A methionine lies in a loop of the head-tail joining protein from an Escherichia phage, just beyond a strand that carries a glutamate and a lysine. That protein is our target, and the binder is an antibody Fv.

Target sequence: MADFDNLFDEAMSRADGAIRGVMGTEAKVMSGTLSGATLVGVFDDPENIGYAGAGIRVEGTSPTLFVKTSTVSQLQRMDTLTINGRQFWVDRVGPDDCGSCHIWLGNGTPPASSRRR

Starting design: VH: QVQLVQSGAEVKKPGSSVKVSCKASGGNLRSYVSHWVRQAPGQGLEWMGEINPYLDKIDYNQRFKGRVTITADESTSTAYMELSSLRSEDTAVYYCARSDIEHKPFALDIWGQGTLVTVSS VL: DIVMTQTPLSLSVTPGQPASISCRSSQSQLPEGVKIYVHWYLQKPGQSPQLLIYETSKRASGVPDRFSGSGSGTDFTLKISRVEAEDVGVYYCMQALNGQYTFGQGTKLEIK

Co-folded model of the target and the binder:
């Protein structure tokens, strides 16, 4: 019947969904075809996390939004979002993990290299 | 308390252009998306376009594409809307409005008093 | 092209009675996890429009709590629990999607 890996994967998928349901944040899409709509996901901003121990911040951590994979089918790199009154842009969309994925965000506006001078 | 003050009423001939201004009393233009909305006599509201200075982005209602030009001057906190090739059907009150990028990015929270443009031969 | 359809287009209400205005969007396909906001405006006689409800259900500053908004998907509703004389005017719903802002046709509210 269900092997151990299948049961474990199902449990992890339900846990991800429950987390989104309780801790969901609305990300307002500011550009692209979804401009004017919202995405609901779990927003993780390292700058809002208190430092552990001596106040040392973990390097290499970017802001992320954790969403259902279907949510991002029309979202593109460089699209802009407003989350909790702050501006972000989509750096990349991570791989599907049991029906959910991470969106990696940059702060502020997209890099100027994407715009002709 | 921010107020939007628009330029005065205008009477125009068909085929000409009109440029309406909208000046904010106080506030930083870069914190707001500026919008233009018109209302023909006895009719509903019609969105014409927006300018978002934070994203350097301008969007127009496809219905007006080619006839509407929206600009903004940050140094004077003034937005402008120019409508060219005027027709009698363009007789309307033209409103400017603003949305707060941080808190209400898609809601037209603050409105100007309106500018009547009459197009008649 | 999105169309926002309001019903009714005209409403005559006895003071103190409730009123309800519906707004339907022609937009039908969005990915799961994406939702659309609708915003409501009141234009009182001789005045500019004013924001009433934003993001479907949030009251703008200074708007009385007798006004409420709700809805999801393609169907949205503005309710006034007890209509007062100052509520007369034309109510508009609005949706923004893909850089385009679309108003409904308006609902004229009058006191009976």
């Amino acid at each position: 019947m269900a092997d151990f890996d299948n049961l474990f994967d199902e449990a992890m998928s339900r846990a991800d969904g429950a987390i989104r349901g309780v801790m969901g944040t609305e990300a307002k899409v500011m550009s692209g075809t979804l401009s004017g709509a919202t995405l609901v996901g779990v927003f993780d901003d390292p700058e809002n996390i208190g430092y552990a121990g001596a106040g040392i911040r973990v390097e290499g951590t970017s802001p992320t939004l954790f969403v259902k994979t279907s949510t991002v089918s029309q979202l593109q790199r460089m699209d802009t979002l407003t989350i909790n009154g702050r501006q972000f842009w989509v750096d990349r969309v991570g791989p599907d993990d049991c029906g959910s994925c991470h969106i990696w965000l940059g702060n502020g506006t997209p890099p100027a290299s994407s715009r002709r001078r | 308390q921010v107020q939007l003050v628009q330029s005065g009423a205008e009477v125009k001939k068909p085929g000409s252009s009109v440029k309406v201004s909208c000046k904010a009393s106080g506030g930083n233009l870069r914190s707001y998306v500026s919008h233009w909305v018109r209302q023909a006599p006895g009719q509903g509201l019609e969105w014409m376009g927006e300018i978002n200075p934070y994203l350097d982005k301008i969007d127009y209602n496809q219905r007006f594409k080619g006839r509407v030009t929206i600009t903004a001057d940050e140094s004077t906190s003034t937005a402008y809307m120019e409508l060219s090739s005027l027709r009698s059907e363009d007789t309307a009150v033209y409103y400017c409005a603003r949305s707060d990028i941080e808190h209400k990015p898609f809601a037209l929270d603050i409105w100007g008093q309106g500018t009547l443009v009459t197009v008649s031969s | 092209d999105i169309v926002m359809t309001q019903t009714p287009l005209s409403l005559s209400v006895t003071p103190g009675q409730p009123a309800s205005i519906s707004c339907r969007s022609s937009q039908s396909q969005l990915p799961e996890g994406v939702k659309i906001y609708v915003h409501w405006y009141l234009q009182k006689p001789g005045q500019s429009p004013q924001l009433l409800i934003y993001e479907t259900s949030k009251r703008a500053s200074g708007v009385p709590d007798r006004f409420s908004g709700s809805g999801s998907g393609t169907d949205f509703t503005l309710k006034i629990s007890r209509v007062e004389a100052e509520d007369v005017g034309v109510y508009y719903c609005m949706q923004a999607l893909n850089g385009q802002y679309t108003f409904g046709q308006g609902t004229k509210l009058e006191i009976k």

Every structure and binding outcome here is computed rather than measured. Numbering runs sequentially along each chain. Binder residues carry VH or VL, and unprefixed residues belong to the target.

Q: Take VH S31D, VH H103T and VL I36T. Of the original residues, only VH H103 reaches the target, grazing K28. Is this variant worth synthesizing for tighter binding?

A: Probably not; predicted binding looks unchanged. VH T103 still grazes K28, VL T36 brushes A37, and VH D31 finds no partner. These side chains seem peripheral, and we keep the starting design.

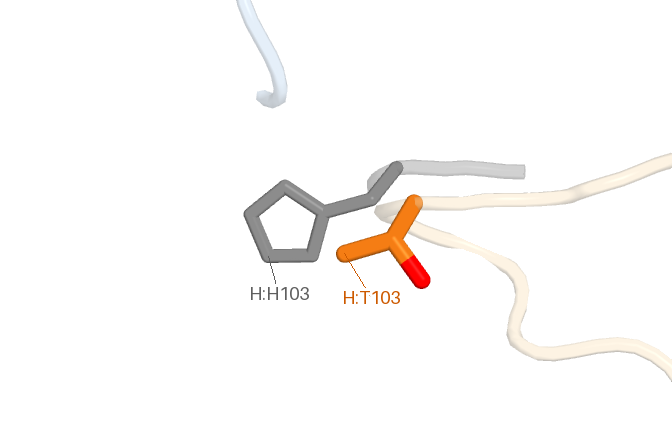
VH H103T, with the old side chain gray and the new one orange; target residues, blue in other close-ups, are too distant to appear. The close-ups each come from a single predicted structure, whose polar contacts are dashed; only those that persist from model to model count as bonds in the text.

Q: VH Y54 rests on Q87 and T109, while VL E55 forms a salt bridge with K28. Would VH Y54S with VL E55D be a gain or a loss?

A: Neither, by prediction. VH S54 trades the ring's packing for a backbone hydrogen bond to R115, and VL D55 still pairs with K28. A shorter acid apparently suffices.

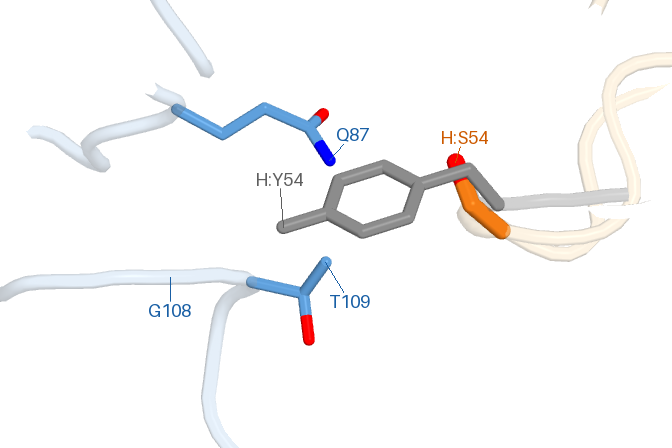
VH Y54S beside Q87, G108 and T109.

Q: Now VH Y54E replaces that same ring, and VL G33H replaces a glycine bonded backbone to backbone with V40. Do you think the target is held more firmly?

A: No, just as firmly in the model. VH E54 hydrogen-bonds to Q87, and VL H33 keeps the V40 bond while leaning on F8 and K68. Losses elsewhere, including VH P105 against K28, may offset these additions.

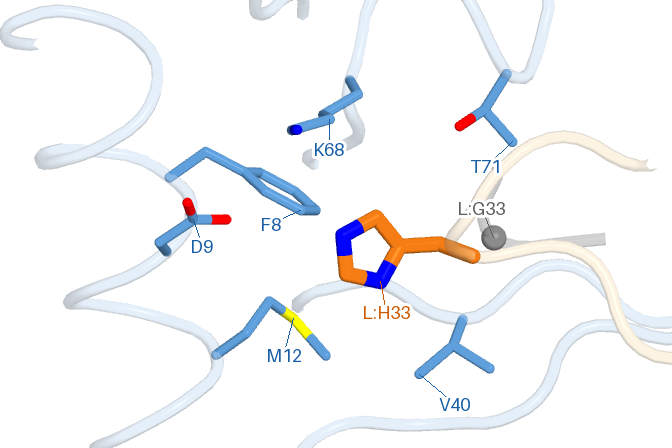
VL G33H among F8, V40, K68 and T71.

Q: Consider VH Y54V with VL Y37Q. The VH tyrosine lies against Q87 and T109; the VL tyrosine hydrogen-bonds to E26 and touches K28 and T38. Would you expect the complex to be destabilised?

A: No, it is predicted to be slightly stabilised, and this becomes the best design so far. VL Q37 touches and hydrogen-bonds to T38, VH V54 only skims Q87, and VL V34 picks up L39. A flexible amide may suit the threonine, but we cannot credit either mutation alone.

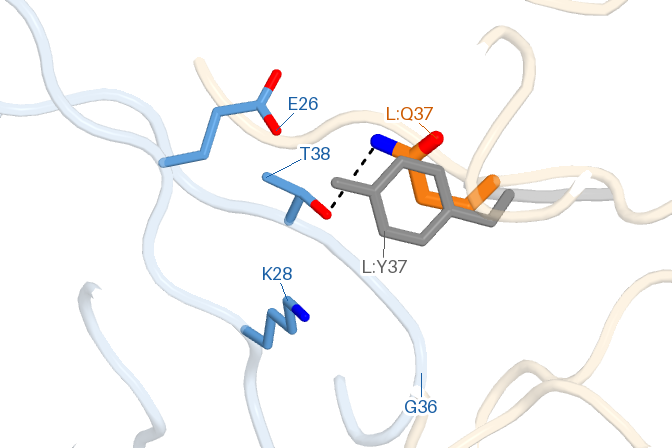
VL Y37Q with E26, K28, G36 and T38.

Q: VH E102 sits against G85, and VL Q37 bonds to T38. Does VH E102S with VL Q37Y retain, exceed or fall short of the binding of the best design so far?

A: It is predicted to retain it, so neither mutation is adopted. VL Y37 bonds to both E26 and T38, while VH S102 lightly touches T82, G85 and Q87. Tyrosine and glutamine both seem acceptable in this setting.

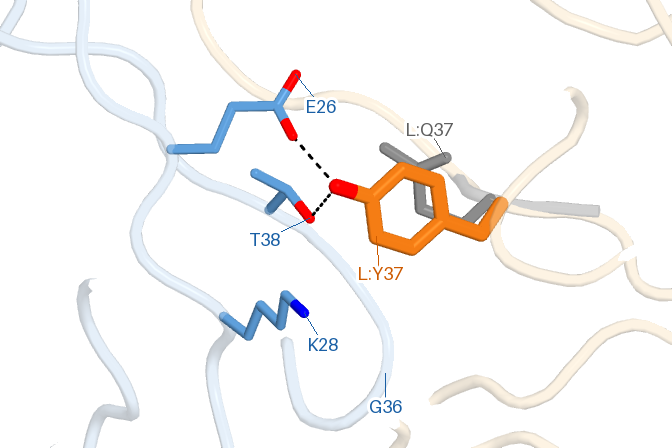
VL Q37Y facing E26, K28, G36 and T38.

Q: VL K35 bonds to T38 backbone to backbone, and VL Q37 bonds to it through its side chain. Does VL K35S with VL Q37F weaken or strengthen the association?

A: It weakens it, computationally. VL S35 preserves the backbone bond, and VL F37 contacts K28, A37 and T38, with a backbone bond to G36. But phenylalanine's ring offers T38 no hydrogen bond, and VH H103 and VH P105 let go of K28. Either could contribute.

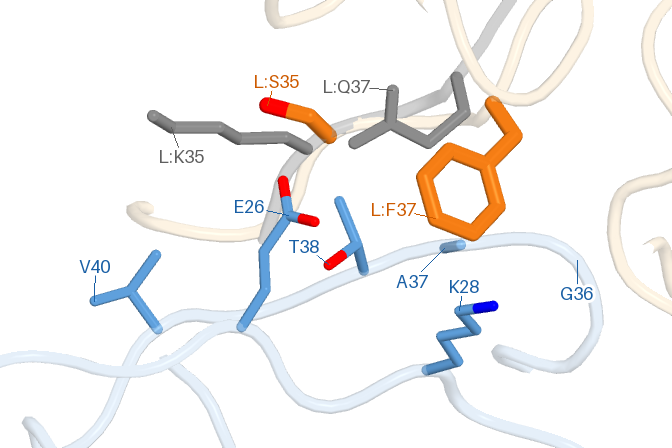
VL Q37F and VL K35S near K28, G36, A37 and T38.

Q: VH R30 has no lasting contact, and VL K35 has its backbone bond to T38. If we want tighter binding, is VH R30E with VL K35T worth making?

A: Probably not; computed binding is about the same. VH E30 stays unengaged. VL T35 adds a side-chain bond to T38, perhaps balanced by the loss of the bond between VL G33 and V40.

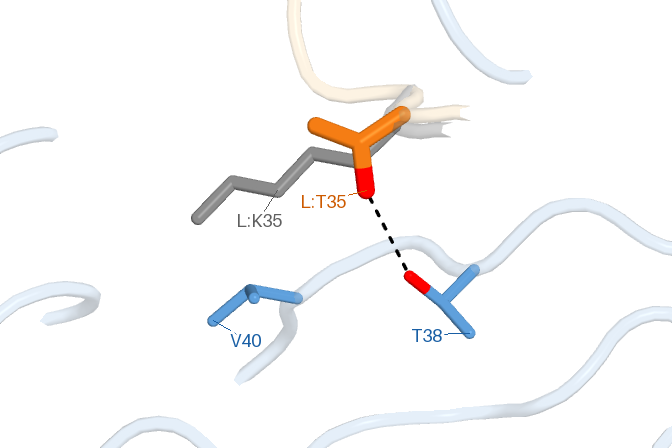
VL K35T beside T38 and V40.

Q: VL K35V with VL Q37Y again changes both residues bonded to T38. Gain or loss?

A: Neither is predicted. VL V35 holds the backbone bond, and VL Y37 bonds to E26 while resting on T38. The pairing at VL 35 survives different side chains, as we might expect of a main-chain interaction.

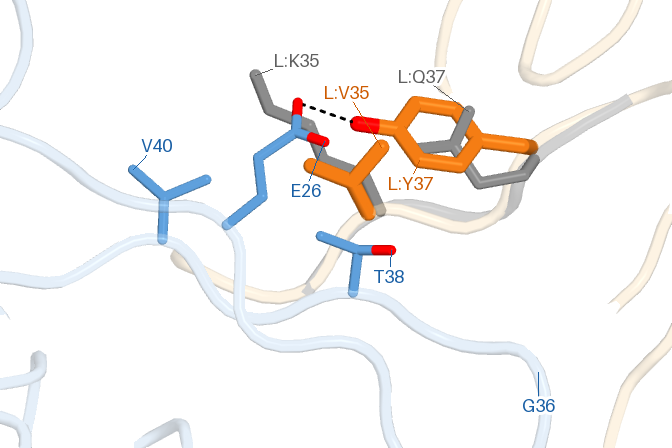
VL K35V and VL Q37Y with E26, G36, T38 and V40.

Q: VH D56 touches R115, while VL N98 touches T33 and pairs with the backbone of S35. I'm curious: does VH D56W with VL N98G leave the target more firmly bound?

A: No, the modelled grip is about equal. VH W56 makes no persistent contact, and VL G98 gives up T33 but keeps the S35 bond. Here too, the backbone may be what counts.

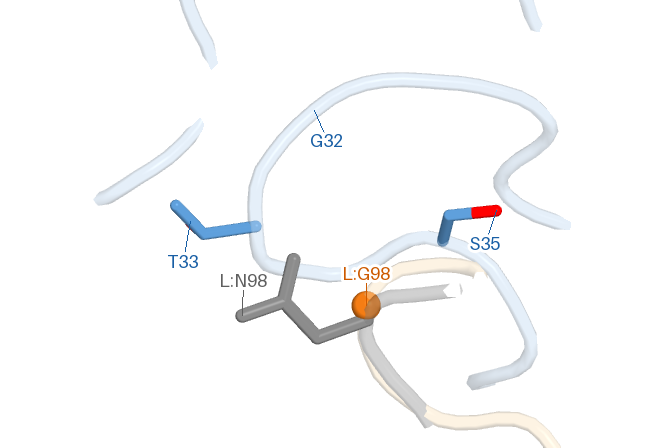
VL N98G next to G32, T33 and S35.

Q: VL G33 bonds to V40, VL E55 pairs with K28 near E26, and VL A96 brushes S35 and G36. Should VL G33F, VL E55M and VL A96L together destabilise the complex?

A: Yes, that is the prediction. VL F33 gains packing against G17, R20 and V40, and VL L96 against S35 and G36. VL M55 still touches K28 but cannot form the salt bridge, a plausible cost that this triple mutation does not isolate.

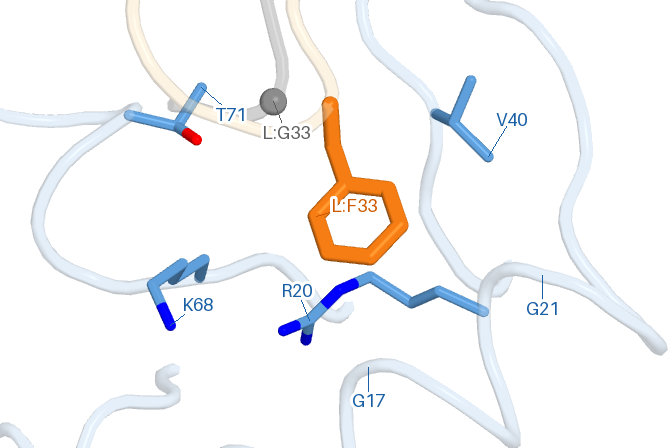
VL G33F among G17, R20, V40 and K68.

Q: VH F106 lies on M30, S35 and G36. Combine VH F106H with VL K35V and VL Q37Y, at the two positions bonded to T38. Does binding match, exceed or fall short of the best design so far?

A: It falls far short in the prediction. Yet VH H106 keeps M30 and bonds to the backbones of V29 and G36, VL V35 keeps its bond, and VL Y37 bonds to E26 and T38. The VL pair is neutral by itself, so histidine seems to fit poorly in this particular company. Its contacts do not explain why.

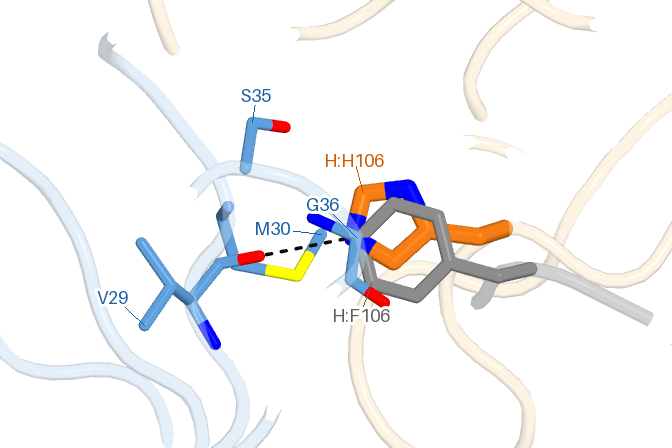
VH F106H against V29, M30, S35 and G36.

Q: VL E32 touches K68 and bonds through its backbone to T71, beside VL G33 and its V40 bond. Does VL E32L with VL G33Q strengthen or weaken the association?

A: It is expected to weaken it. VL Q33 adds bonds to the backbones of V40 and K68, but VL L32 merely grazes S13. Removing an acid from beside a lysine, along with the T71 bond, may outweigh those gains.

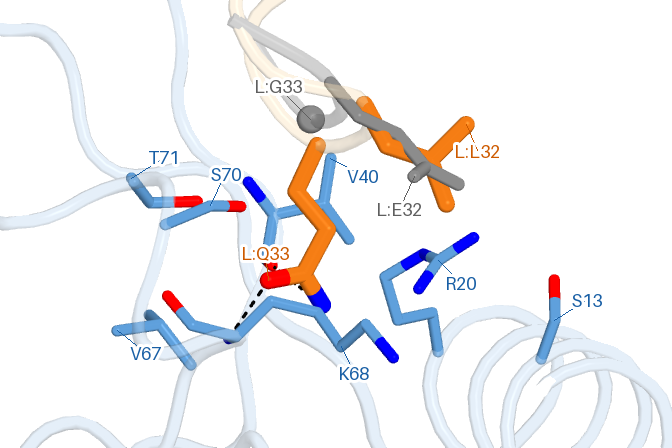
VL G33Q and VL E32L with S13, V40, K68 and T71.

Q: VL G33Y and VL E55T replace the glycine bonded to V40 and the acid paired with K28. Would you synthesize this variant to get tighter binding?

A: No, it is predicted to bind worse. VL Y33 bonds to D9 and contacts M12, V40 and K68, but VL T55 loses hold of the target. Again, extra packing seems not to repay a missing salt bridge, though the ring could carry its own cost.

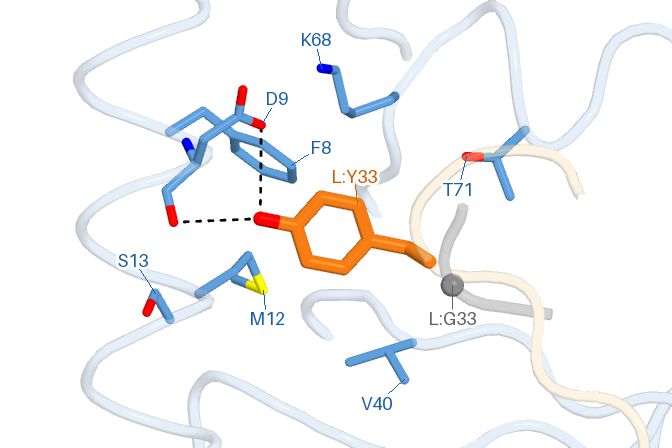
VL G33Y among D9, M12, V40 and K68.

Q: VH F106 covers M30, S35 and G36, and VL V34 nestles against the target's L34, L39 and T71. Is VH F106S with VL V34L a gain or a loss?

A: A large predicted loss. VL L34 keeps all three partners, whereas VH S106 scarcely reaches G36 and leaves M30 altogether. Losing the ring over the methionine is the likelier cause.

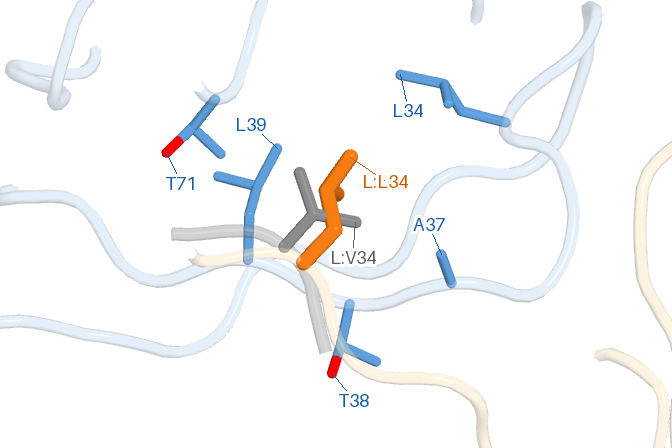
VL V34L beside the target's L34, L39 and T71.

Q: Now take VH F106H with VL K35V, changing the ring on M30 and the lysine whose backbone pairs with T38. What is your view: is the target bound more firmly?

A: Yes, more firmly by prediction, and this becomes the best design so far. VH H106 rests on M30 and G36 and bonds to the backbones of V29 and G36. VL V35 adds packing against T38, and VL K58 gains a salt bridge with E26. Histidine plausibly suits this spot by offering both a flat face and polar nitrogens.

Notice that the much poorer histidine variant differs only in having tyrosine at VL 37. The predictions therefore strongly favor glutamine there in this setting, although the two look interchangeable earlier.

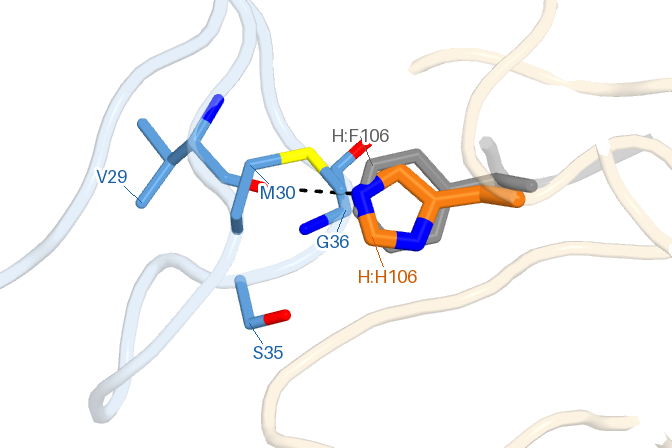
VH F106H with V29, M30, S35 and G36.

Q: VH E102 touches G85, VL V35 touches T38, and VL L97 touches the target's L34. Would you expect VH E102S, VL V35N and VL L97V to destabilise the complex?

A: No, computed stability stays about level, and nothing is carried forward. VH S102 bonds to the G85 backbone, VL N35 keeps only its backbone bond, and VL V97 just brushes S35. A new bond may compensate for reduced packing.

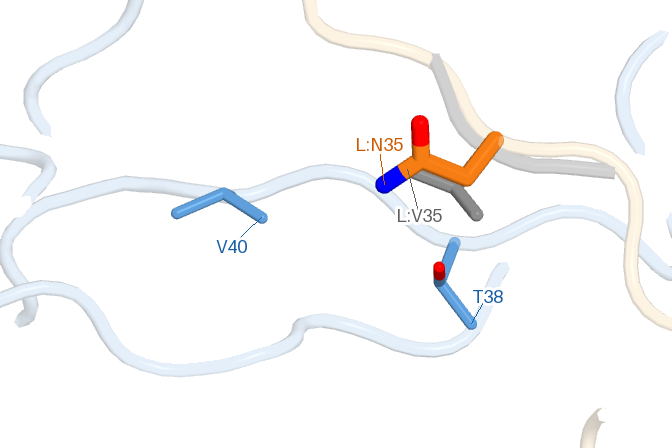
VL V35N beside T38 and V40.

Q: VH I101 bonds through its backbone to T82, VL P31 rests on S70, and VL E55 pairs with K28. With VH I101W, VL P31S and VL E55S, is binding retained, exceeded or reduced?

A: Greatly reduced, in the model. VH W101 contacts M30 in place of T82, VH L55 loses M30 and T80, and VL S31 bonds to the S70 backbone. VL S55 hardly reaches K28. The missing salt bridge is again a suspect, as is the bulky tryptophan.

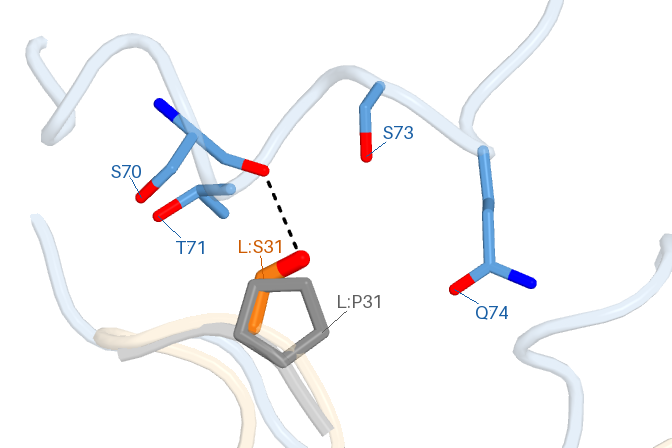
VL P31S near S70, T71, S73 and Q74.

Q: VH P105 lies across K28 and M30, and VL Q37 bonds to T38. Does VH P105M with VL Q37W weaken or strengthen the association?

A: It sharply weakens the predicted association. VH M105 keeps K28 but exchanges M30 for G36 and A37. VL W37 touches E26 and still bonds to T38. Losing proline's rigidity may unsettle CDR-H3, or a large ring at VL 37 may again sit badly with VH H106; this trial cannot separate them.

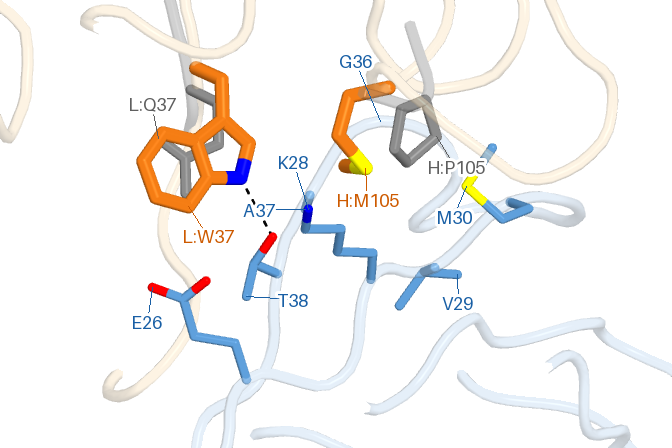
VH P105M and VL Q37W with E26, K28, M30, G36 and T38.

Q: VH E102 rests on G85, while VL Q29 and VL I36 have no regular partners. Is a variant with VH E102S, VL Q29D and VL I36V worth synthesizing for tighter binding?

A: Yes, likely, though the predicted gain is slight, and we keep all three. VH S102 bonds to the G85 backbone, VL D29 grazes Q74, VL V36 stays clear, and VH K57 picks up S31. The serine's bond may help, but the same mutation appears in two neutral trials, so the credit is uncertain.

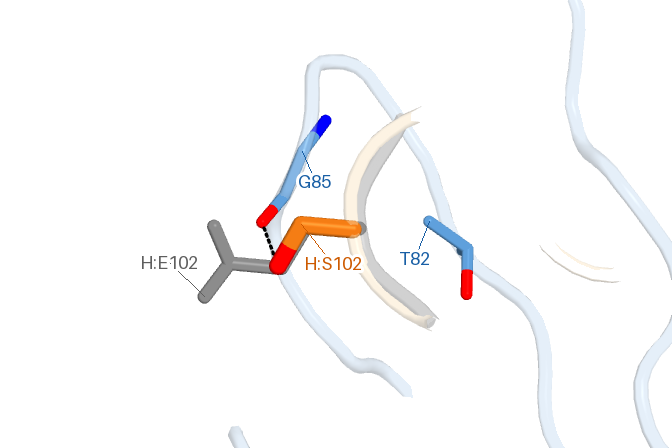
VH E102S beside T82 and G85, with the old binder laid onto the new pose.

That variant is the best overall, with a confidently modelled interface and far better predicted binding than the start. It carries VH Y54V, VH E102S, VH F106H, VL Q29D, VL K35V, VL I36V and VL Y37Q.

Final design: VH: QVQLVQSGAEVKKPGSSVKVSCKASGGNLRSYVSHWVRQAPGQGLEWMGEINPVLDKIDYNQRFKGRVTITADESTSTAYMELSSLRSEDTAVYYCARSDISHKPHALDIWGQGTLVTVSS VL: DIVMTQTPLSLSVTPGQPASISCRSSQSDLPEGVVVQVHWYLQKPGQSPQLLIYETSKRASGVPDRFSGSGSGTDFTLKISRVEAEDVGVYYCMQALNGQYTFGQGTKLEIK

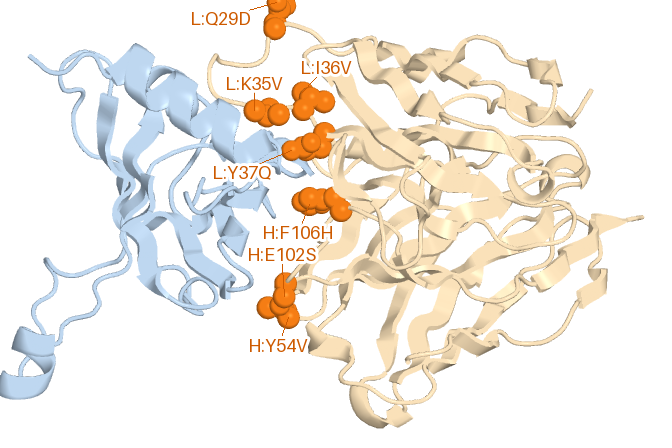
The whole final complex, target pale blue and binder pale orange, with side chains that differ from the start as orange spheres.

So what does this target want? Around M30, the predictions favor proline at VH 105 and a ring at VH 106, best as histidine accompanied by VL V35 and VL Q37 against T38. They favor an acid at VL 55 for K28 and another at VL 32 near K68, although those acids are only ever removed alongside other mutations. Backbone bonds from VL 35 to T38 and from VL 98 to S35 tolerate different side chains.

The predictions argue against serine at VH 106, against a large aromatic at VL 37 alongside VH H106, and against counting on bulk at VL 33 to make up for a lost acid.